Designing a minibinder for a Ligilactobacillus phage tail protein

The target is a phage tail protein from Ligilactobacillus, possibly a single domain of it: MMVKINTKKLGLKKPVFVKVTVKKIKLADMMMNKLLKLGIEQDRTELLKERDSSNEDFVNNAIKMNNMEIEFADSAFDFLQKALNLSNKERDLAEDNLTFEELGNYINYVIMRIKGQSEEDIKAMMNSEVKKDKDPKKELDA

The starting binder has 80 residues: STLSEIKAEILEVLRAELEELAKIFRPGSKVFNNVAQNILLEVVFSVVKKNGGVSDEERQQLIREVKVALKEIIEELKKQ

This is the structural model for those sequences.
């Protein structure tokens, strides 16, 4: 099965057509697991800020979260390069065009497309407010 | 089935799924909301297919309407 994936948010001129193979589904599932793990740790970190701000623990948790975000971003662009068959130049462009939040949203979009959800159904769910710059977190709140 | 009946079935299934999800993830967290959106799309697809399908426009309208209800359900779960 071939699916068309919009790449405008990556800064690319043309969409990509992906053959949905078992390999692509495995890549999508693995990336979804990483996205979920990051989300759990972000929630845990947010809760810790509300409860206890002991100086050393706060700094150590912030460093841990920063490292997890770096590892997530690297894994996310590795996933995009493999799933969309991007050149190194196209990957570099994507890294320059996406904020961290936009990257997470785009990864979810690609995963849903590979798993069979239609472009328009995803847009109807996500509210498609990609040009909003004042409160990007609301685009993720269903 | 009418669209109203299909929507009611979607909401019934979605509410049950979100109550189970709340046992695993904190309602209103980023991760909860992200998983809930994926569940919504899966439930809409499954229920629509079970009922013989609808037009693309009708399905997307169902998604938009159910998304409003999703927010209400999440707010209810946050209060529990």
């Amino acid at each position: 099965m071939m699916v068309k994936i919009n790449t405008k948010k990556l800064g690319l001129k043309k969409p990509v057509f992906v053959k949905v193979t078992v390999k692509k589904i495995k890549l999508a599932d693995m990336m979804m697991n990483k996205l979920l793990k990051l989300g759990i740790e972000q929630d845990r970190t947010e809760l810790l800020k509300e409860r206890d701000s002991s100086n050393e623990d706060f700094v150590n948790n912030a460093i841990k979260m920063n490292n997890m975000e770096i590892e997530f971003a690297d894994s996310a662009f590795d996933f995009l390069q493999k799933a969309l068959n991007l050149s190194n130049k196209e990957r570099d462009l994507a890294e320059d065009n996406l904020t961290f939040e936009e990257l997470g949203n785009y990864i979810n979009y690609v995963i849903m497309r590979i798993k069979g959800q239609s472009e328009e159904d995803i847009k109807a769910m996500m509210n498609s407010e990609v040009k909003k710059d004042k409160d990007p977190k609301k685009e993720l709140d269903a | 089935s009418t669209l109203s009946e299909i929507k009611a079935e979607i909401l019934e299934v979605l509410r049950a799924e979100l109550e189970e999800l709340a046992k695993i993830f904190r309602p209103g967290s980023k991760v909860f909301n992200n998983v809930a959106q994926n569940i919504l799309l899966e439930v809409v697809f499954s229920v629509v297919k079970k009922n013989g399908g609808v037009s693309d426009e009708e399905r997307q309208q169902l998604i938009r309407e159910v998304k409003v209800a999703l927010k209400e359900i999440i707010e209810e779960l946050k209060k529990q």

All structures here are computer models, and every effect on binding is predicted from them rather than measured.

What does R26K do to a binder loop arginine that forms a salt bridge with the target's D43 and rests against its L47? Predicted binding is weaker, and the complex has no reliable placement from which to read new contacts. Lysine keeps the positive charge, so arginine's longer reach or broader hydrogen-bonding group may matter here. The starting design remains the parent sequence, the best so far and the basis for the next round.

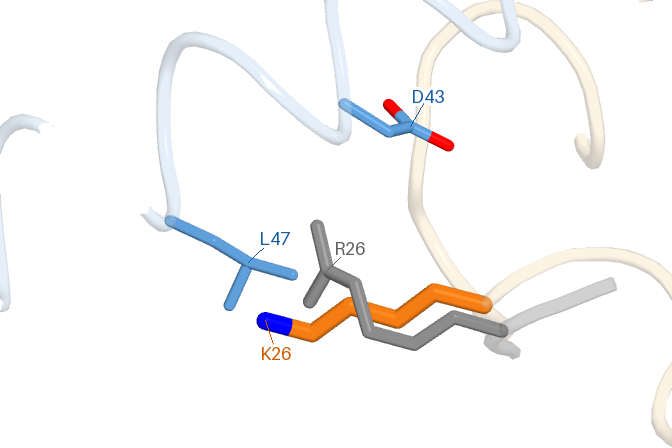
R26K beside target D43 and L47, with the old side chain in gray, the new one in orange and target residues in blue, as in all the close-ups. In every panel, a dashed line is a polar contact in that particular model; some don't hold up in repeat predictions, and the text doesn't count them.

Next door, the binder's F25 lies against target I40. How does F25H fare? Predicted binding is reduced, again without a dependable pose. Histidine keeps a ring but is more polar, which probably makes it a poorer partner for isoleucine. F25 stays.

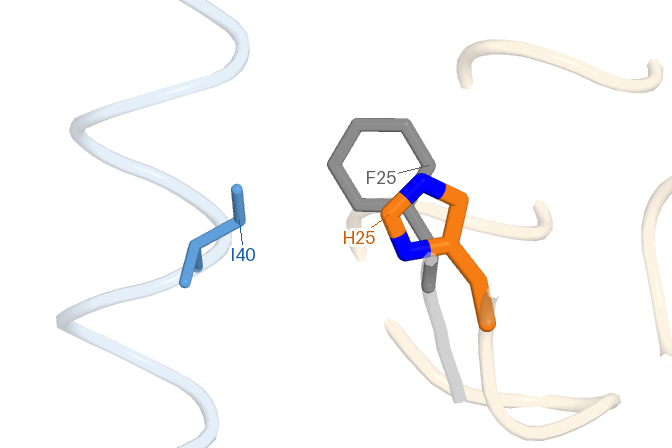
F25H beside target I40.

In the binder's second helix, N38 only grazes target M32, N108 and M112. What happens when N38Q lengthens it by one carbon? This mutation is predicted to boost binding. Q38 packs against M32 and hydrogen-bonds to N108, suggesting that the extra length brings the same amide group within useful reach. N38Q joins the parent sequence.

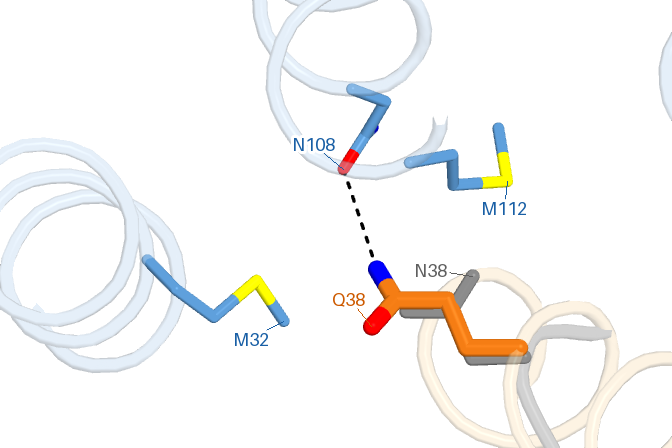
N38Q with target M32, N108 and M112.

Farther along that helix, F45 has no lasting contact with the target. What comes of F45R? Predicted binding is stronger. R45 donates a hydrogen bond to the backbone of G116 in a target loop, and the binder's N34 gains one to target N108. A long hydrogen-bond donor seems better suited to this exposed backbone than a nonpolar ring. F45R is carried forward.

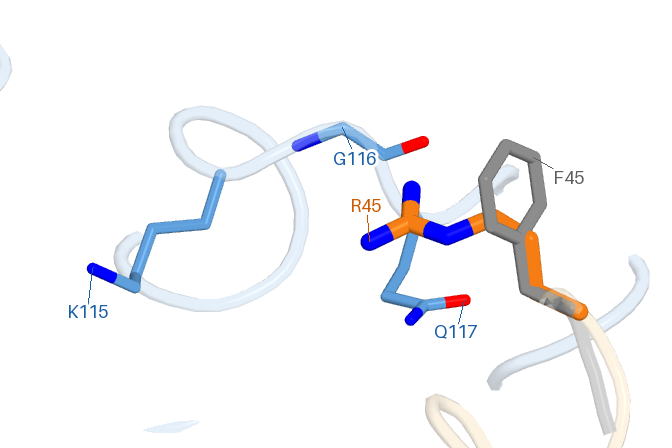
F45R near target K115, G116 and Q117.

R64, in the binder's third helix, leans on target A124. Does R64I make a difference? Predicted binding is essentially unchanged. I64 hardly reaches A124, and the binder's K67 stops packing against target M125, so these contacts appear to contribute little. The parent sequence keeps R64.

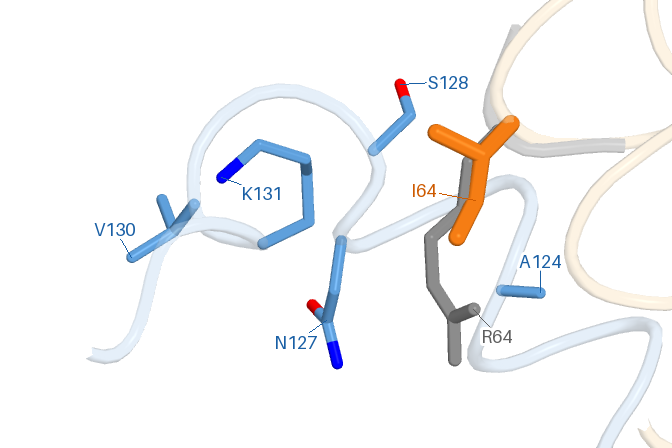
R64I with target A124, N127, S128, V130 and K131.

Back in the binder's loop, what if F25E puts an acid in place of the ring that touches target I40? Predicted binding is much weaker. E25 sits close to the target's D43, which is also negative. The binder's K30 and V31 gain backbone hydrogen bonds to D43, and V31 trades target L36 for I40, but R26 loses both its salt bridge and its contact with L47. Charge repulsion and the loss of a nonpolar side chain probably both hurt, and the mutation is dropped.

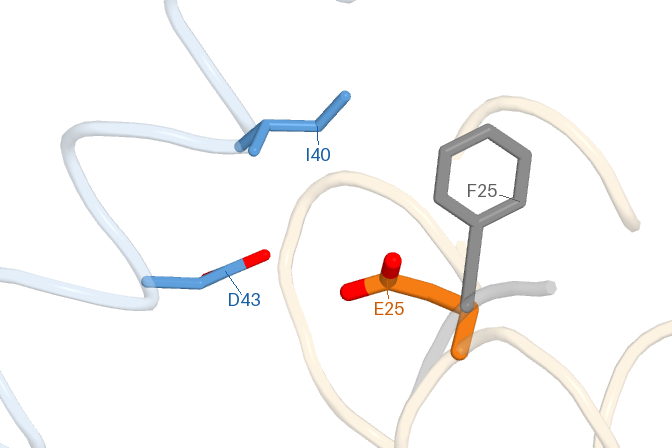
F25E with target I40 and D43.

The binder's Q60 rests on target E120 and A124 from the third helix. What is the effect of shortening it with Q60N? The change is predicted to diminish binding. N60 only brushes those residues, and the binder's R64 loses A124, although its L40 picks up target M125. The shorter amide apparently cannot span the gap, so Q60 is retained.

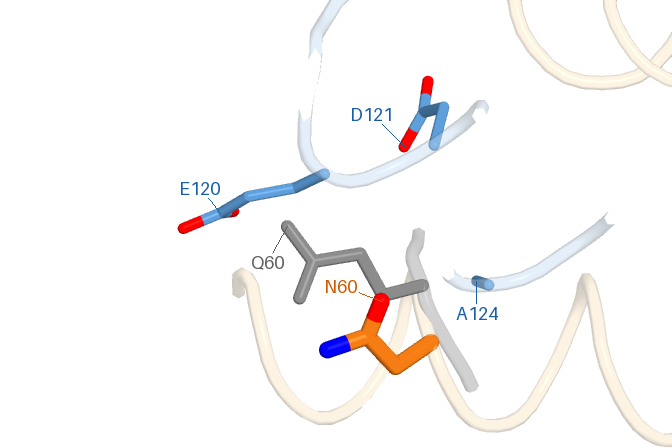
Q60N near target E120, D121 and A124.

L41, in the binder's second helix, nestles among target Q117, D121, I122 and M125. How does the design respond to L41D? Predicted binding is greatly reduced, and no trustworthy pose emerges. Aspartate would bring a negative charge into a partly nonpolar site, beside the already negative D121, which is a plausible cause. L41 stays.

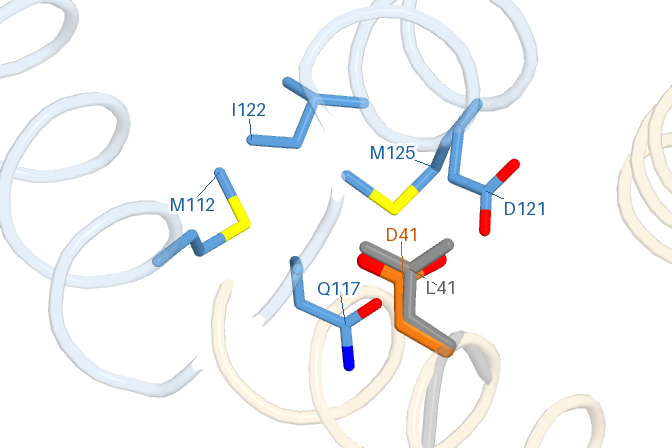
L41D, laid onto the earlier design's pose, with target M112, Q117, D121, I122 and M125.

What about L41A, which trims that same leucine to a small, uncharged side chain? Here too, predicted binding is far weaker. A41 touches Q117 and M125 but no longer D121 or I122, and the binder shifts. Its L40 meets target M125 and its R45 gains contacts with K115 and G116, while N34 loses its hydrogen bond to N108, Q37 leaves M125 and R64 leaves A124. Together, the two variants suggest that this site needs nonpolar bulk, and the leucine is kept.

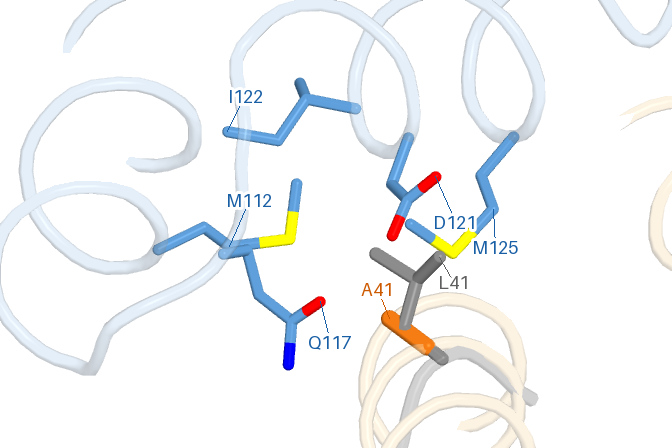
L41A with target M112, Q117, D121, I122 and M125.

The binder's R45 hydrogen-bonds to the target's G116 backbone, R59 packs and forms a salt bridge with D121, and R64 touches A124. What follows when R45L, R59E and R64L are made together? The combination is predicted to diminish binding sharply, and the binder's placement becomes uncertain. Leucine cannot make the side-chain hydrogen bond at 45, and glutamate at 59 could repel D121, but this round cannot divide the blame. None of these mutations is kept.

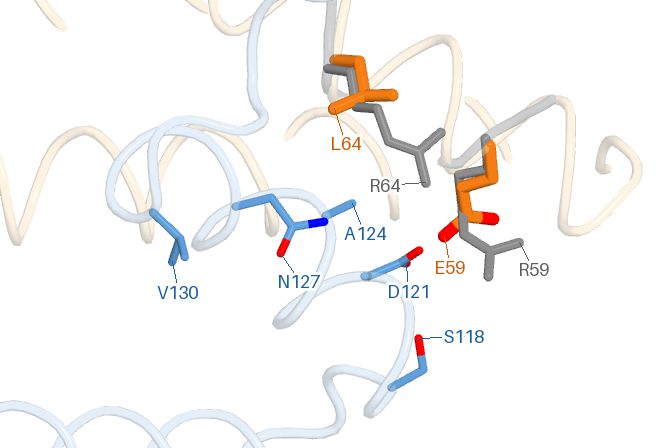
R64L and R59E with target S118, D121, A124, N127 and V130.

Taken alone, what does R59W do at the position that pairs with target D121? Predicted binding is much reduced, with no reliable model of the complex. Tryptophan offers plenty of packing surface but no positive charge, so the salt bridge is likely important, though the ring may also fit badly. R59 remains.

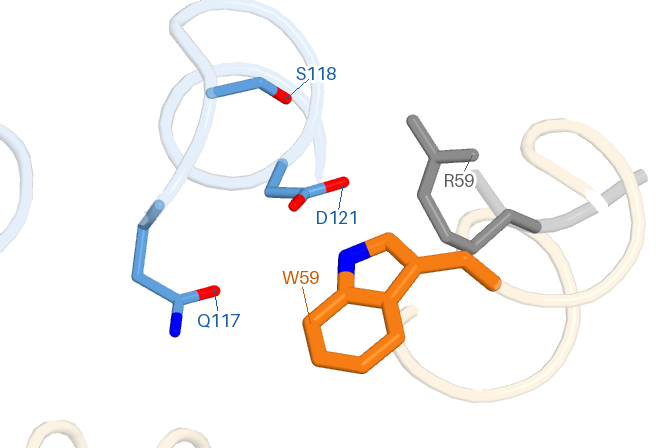
R59W near target Q117, S118 and D121.

At the start of the binder's second helix, K30 makes no persistent target contact. How does K30Q turn out? Predicted binding is much stronger. Q30 packs against target E101 and hydrogen-bonds to both its backbone and N105. A neutral amide can donate and accept hydrogen bonds, which may suit this spot better than lysine's charged tip.

Nearby contacts also rearrange. The binder's F25 adds target L36 and G39, and R26 gains a backbone hydrogen bond to D43, while R26 lets go of L47, S29 loosens from D43 and V31 leaves L36. K30Q enters the parent sequence.

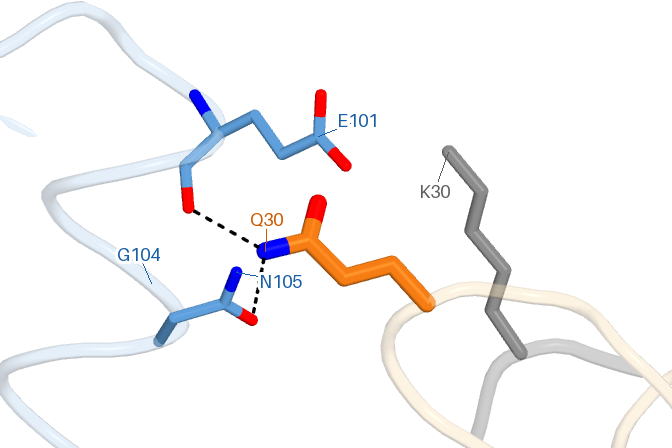
K30Q with target E101, G104 and N105.

The binder's F25 now lies on target L36, G39 and I40, S29 skims D43, and N34 packs against N108 with a backbone hydrogen bond to it. What do F25L, S29K and N34L do as a group? Predicted binding is improved. L25 keeps G39 and I40 but not L36, and K29 forms a salt bridge with target E46. L34 retains the N108 contacts while spreading onto target L35, G104 and N105, and R45 gains a hydrogen bond to the K115 backbone. The new charge pair and wider packing could both help, but no single mutation can be credited. The whole group is carried forward.

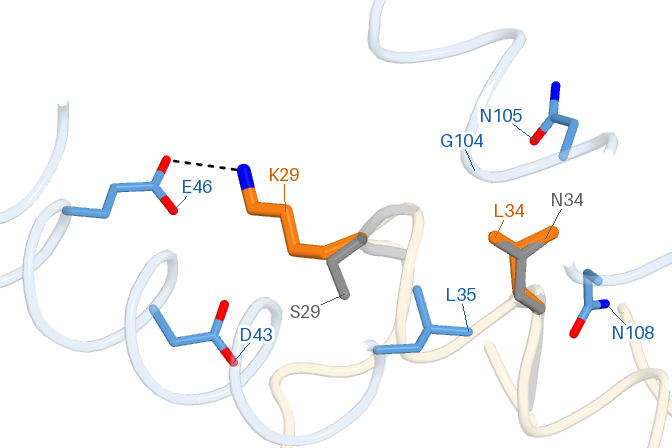
N34L and S29K with target L35, D43, E46, G104, N105 and N108.

E72, in the binder's third helix, has no regular partner on the target. Does E72D matter? Predicted binding stays about the same. D72 likewise makes no lasting contact, so shortening this acid probably leaves the interface undisturbed. The parent sequence keeps E72.

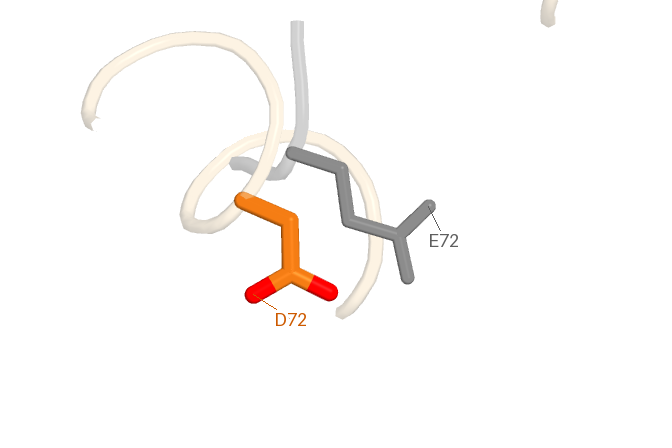
E72D, with no target residue close enough to be drawn.

By this stage the binder's R64 touches target S128 as well as A124. What does R64M bring? There is no clear change in predicted binding. M64 holds on to A124 but not S128. As with isoleucine earlier, the result suggests that arginine's charge is dispensable here. With no gain, R64 stays.

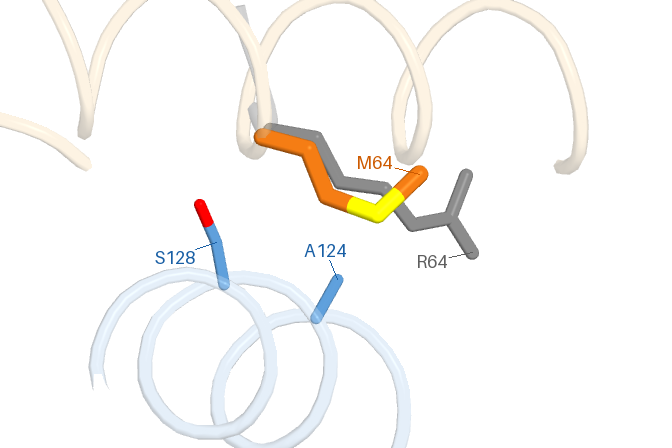
R64M beside target A124 and S128.

One helical turn along, the binder's K67 packs against target M125 and S128 and hydrogen-bonds to the M125 backbone. How does K67I compare? Predicted binding is about level with that of the parent sequence. I67 keeps only the packing against M125, so the hydrogen bond seems either minor or offset by nonpolar contact. The mutation is not adopted.

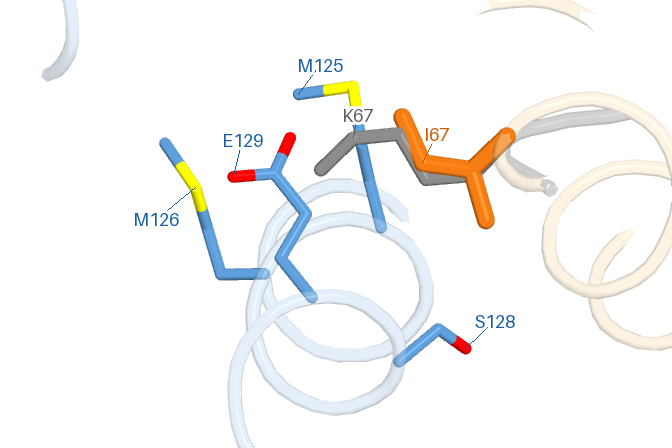
K67I with target M125, M126, S128 and E129.

And if K67N replaces that lysine with a short polar side chain? Predicted binding is again effectively unchanged. N67 preserves the packing and backbone hydrogen bond with target M125, and hydrogen-bonds to S128. Charged, nonpolar and neutral polar residues all perform similarly, which points to a tolerant position. K67 is left in place.

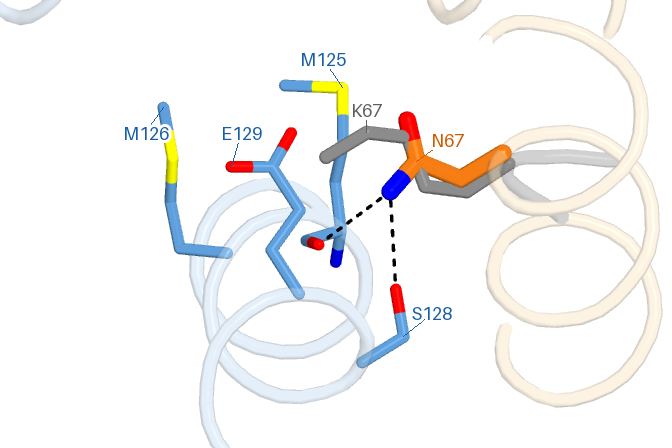
K67N with target M125, M126, S128 and E129.

In the binder's second helix, L34 covers target L35, G104, N105 and N108, Q38 touches M32 and M112 and hydrogen-bonds to N108, and R45 bonds to the K115 backbone. What results from combining L34F, Q38V and R45K? Predicted binding is weaker. F34 keeps the backbone hydrogen bond to N108 but stops packing against it, V38 retains only the methionine contacts, and K45 merely grazes K115, G116 and Q117. The binder's V35 gains target L36, but Q30 loses its hold on E101 and N105. The lost hydrogen bonds are a likely cause, although the mutations' separate effects are unknown. The parent sequence stands.

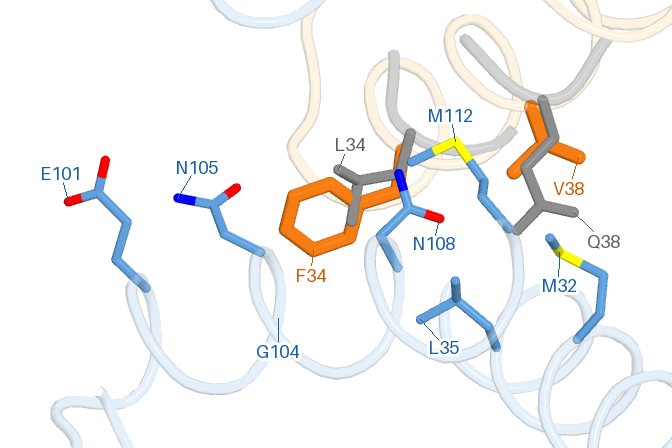
L34F and Q38V with target M32, L35, E101, G104, N105, N108 and M112.

The best design overall carries F25L, S29K, K30Q, N34L, Q38 in place of N38, and F45R. Its interface is confidently modelled, and its predicted binding is much stronger than at the start.

Its sequence is: STLSEIKAEILEVLRAELEELAKILRPGKQVFNLVAQQILLEVVRSVVKKNGGVSDEERQQLIREVKVALKEIIEELKKQ

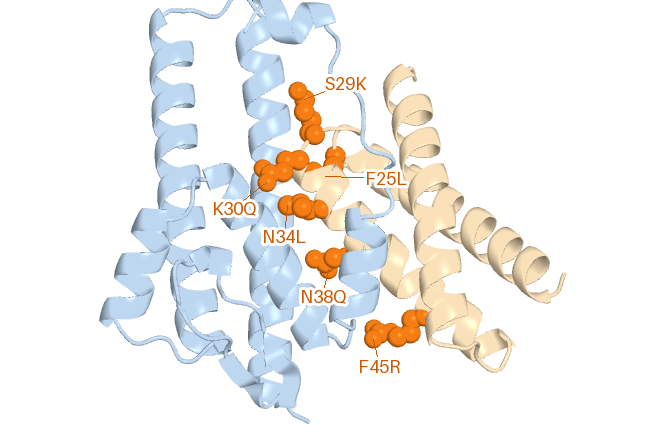
The final complex, with the target in pale blue, the binder in pale orange and the side chains that differ from the start as orange spheres.

What, then, does this target want from a binder? The predictions favor a bulky nonpolar residue, leucine, at binder position 41 against target I122 and M125, with arginine at 59 to pair with D121. They favor glutamine at 30 for the target's E101 backbone and N105, at 38 for M32 and N108, and at 60 to reach A124. Arginine at 45 suits the target backbone around K115 and G116.

In the binder's loop, the predictions favor a nonpolar residue at 25 against target I40, and arginine at 26 facing the acidic D43 and E46. Lysine at 29 and leucine at 34 fit well too, though they were tested only together with F25L. Binder positions 64, 67 and 72 tolerate the replacements tried singly. The changes to avoid, judging by these models, are acids near target D43 or D121, a polar residue at 25, lysine at 26, a smaller side chain at 41 or 60, and loss of the positive charge at 59.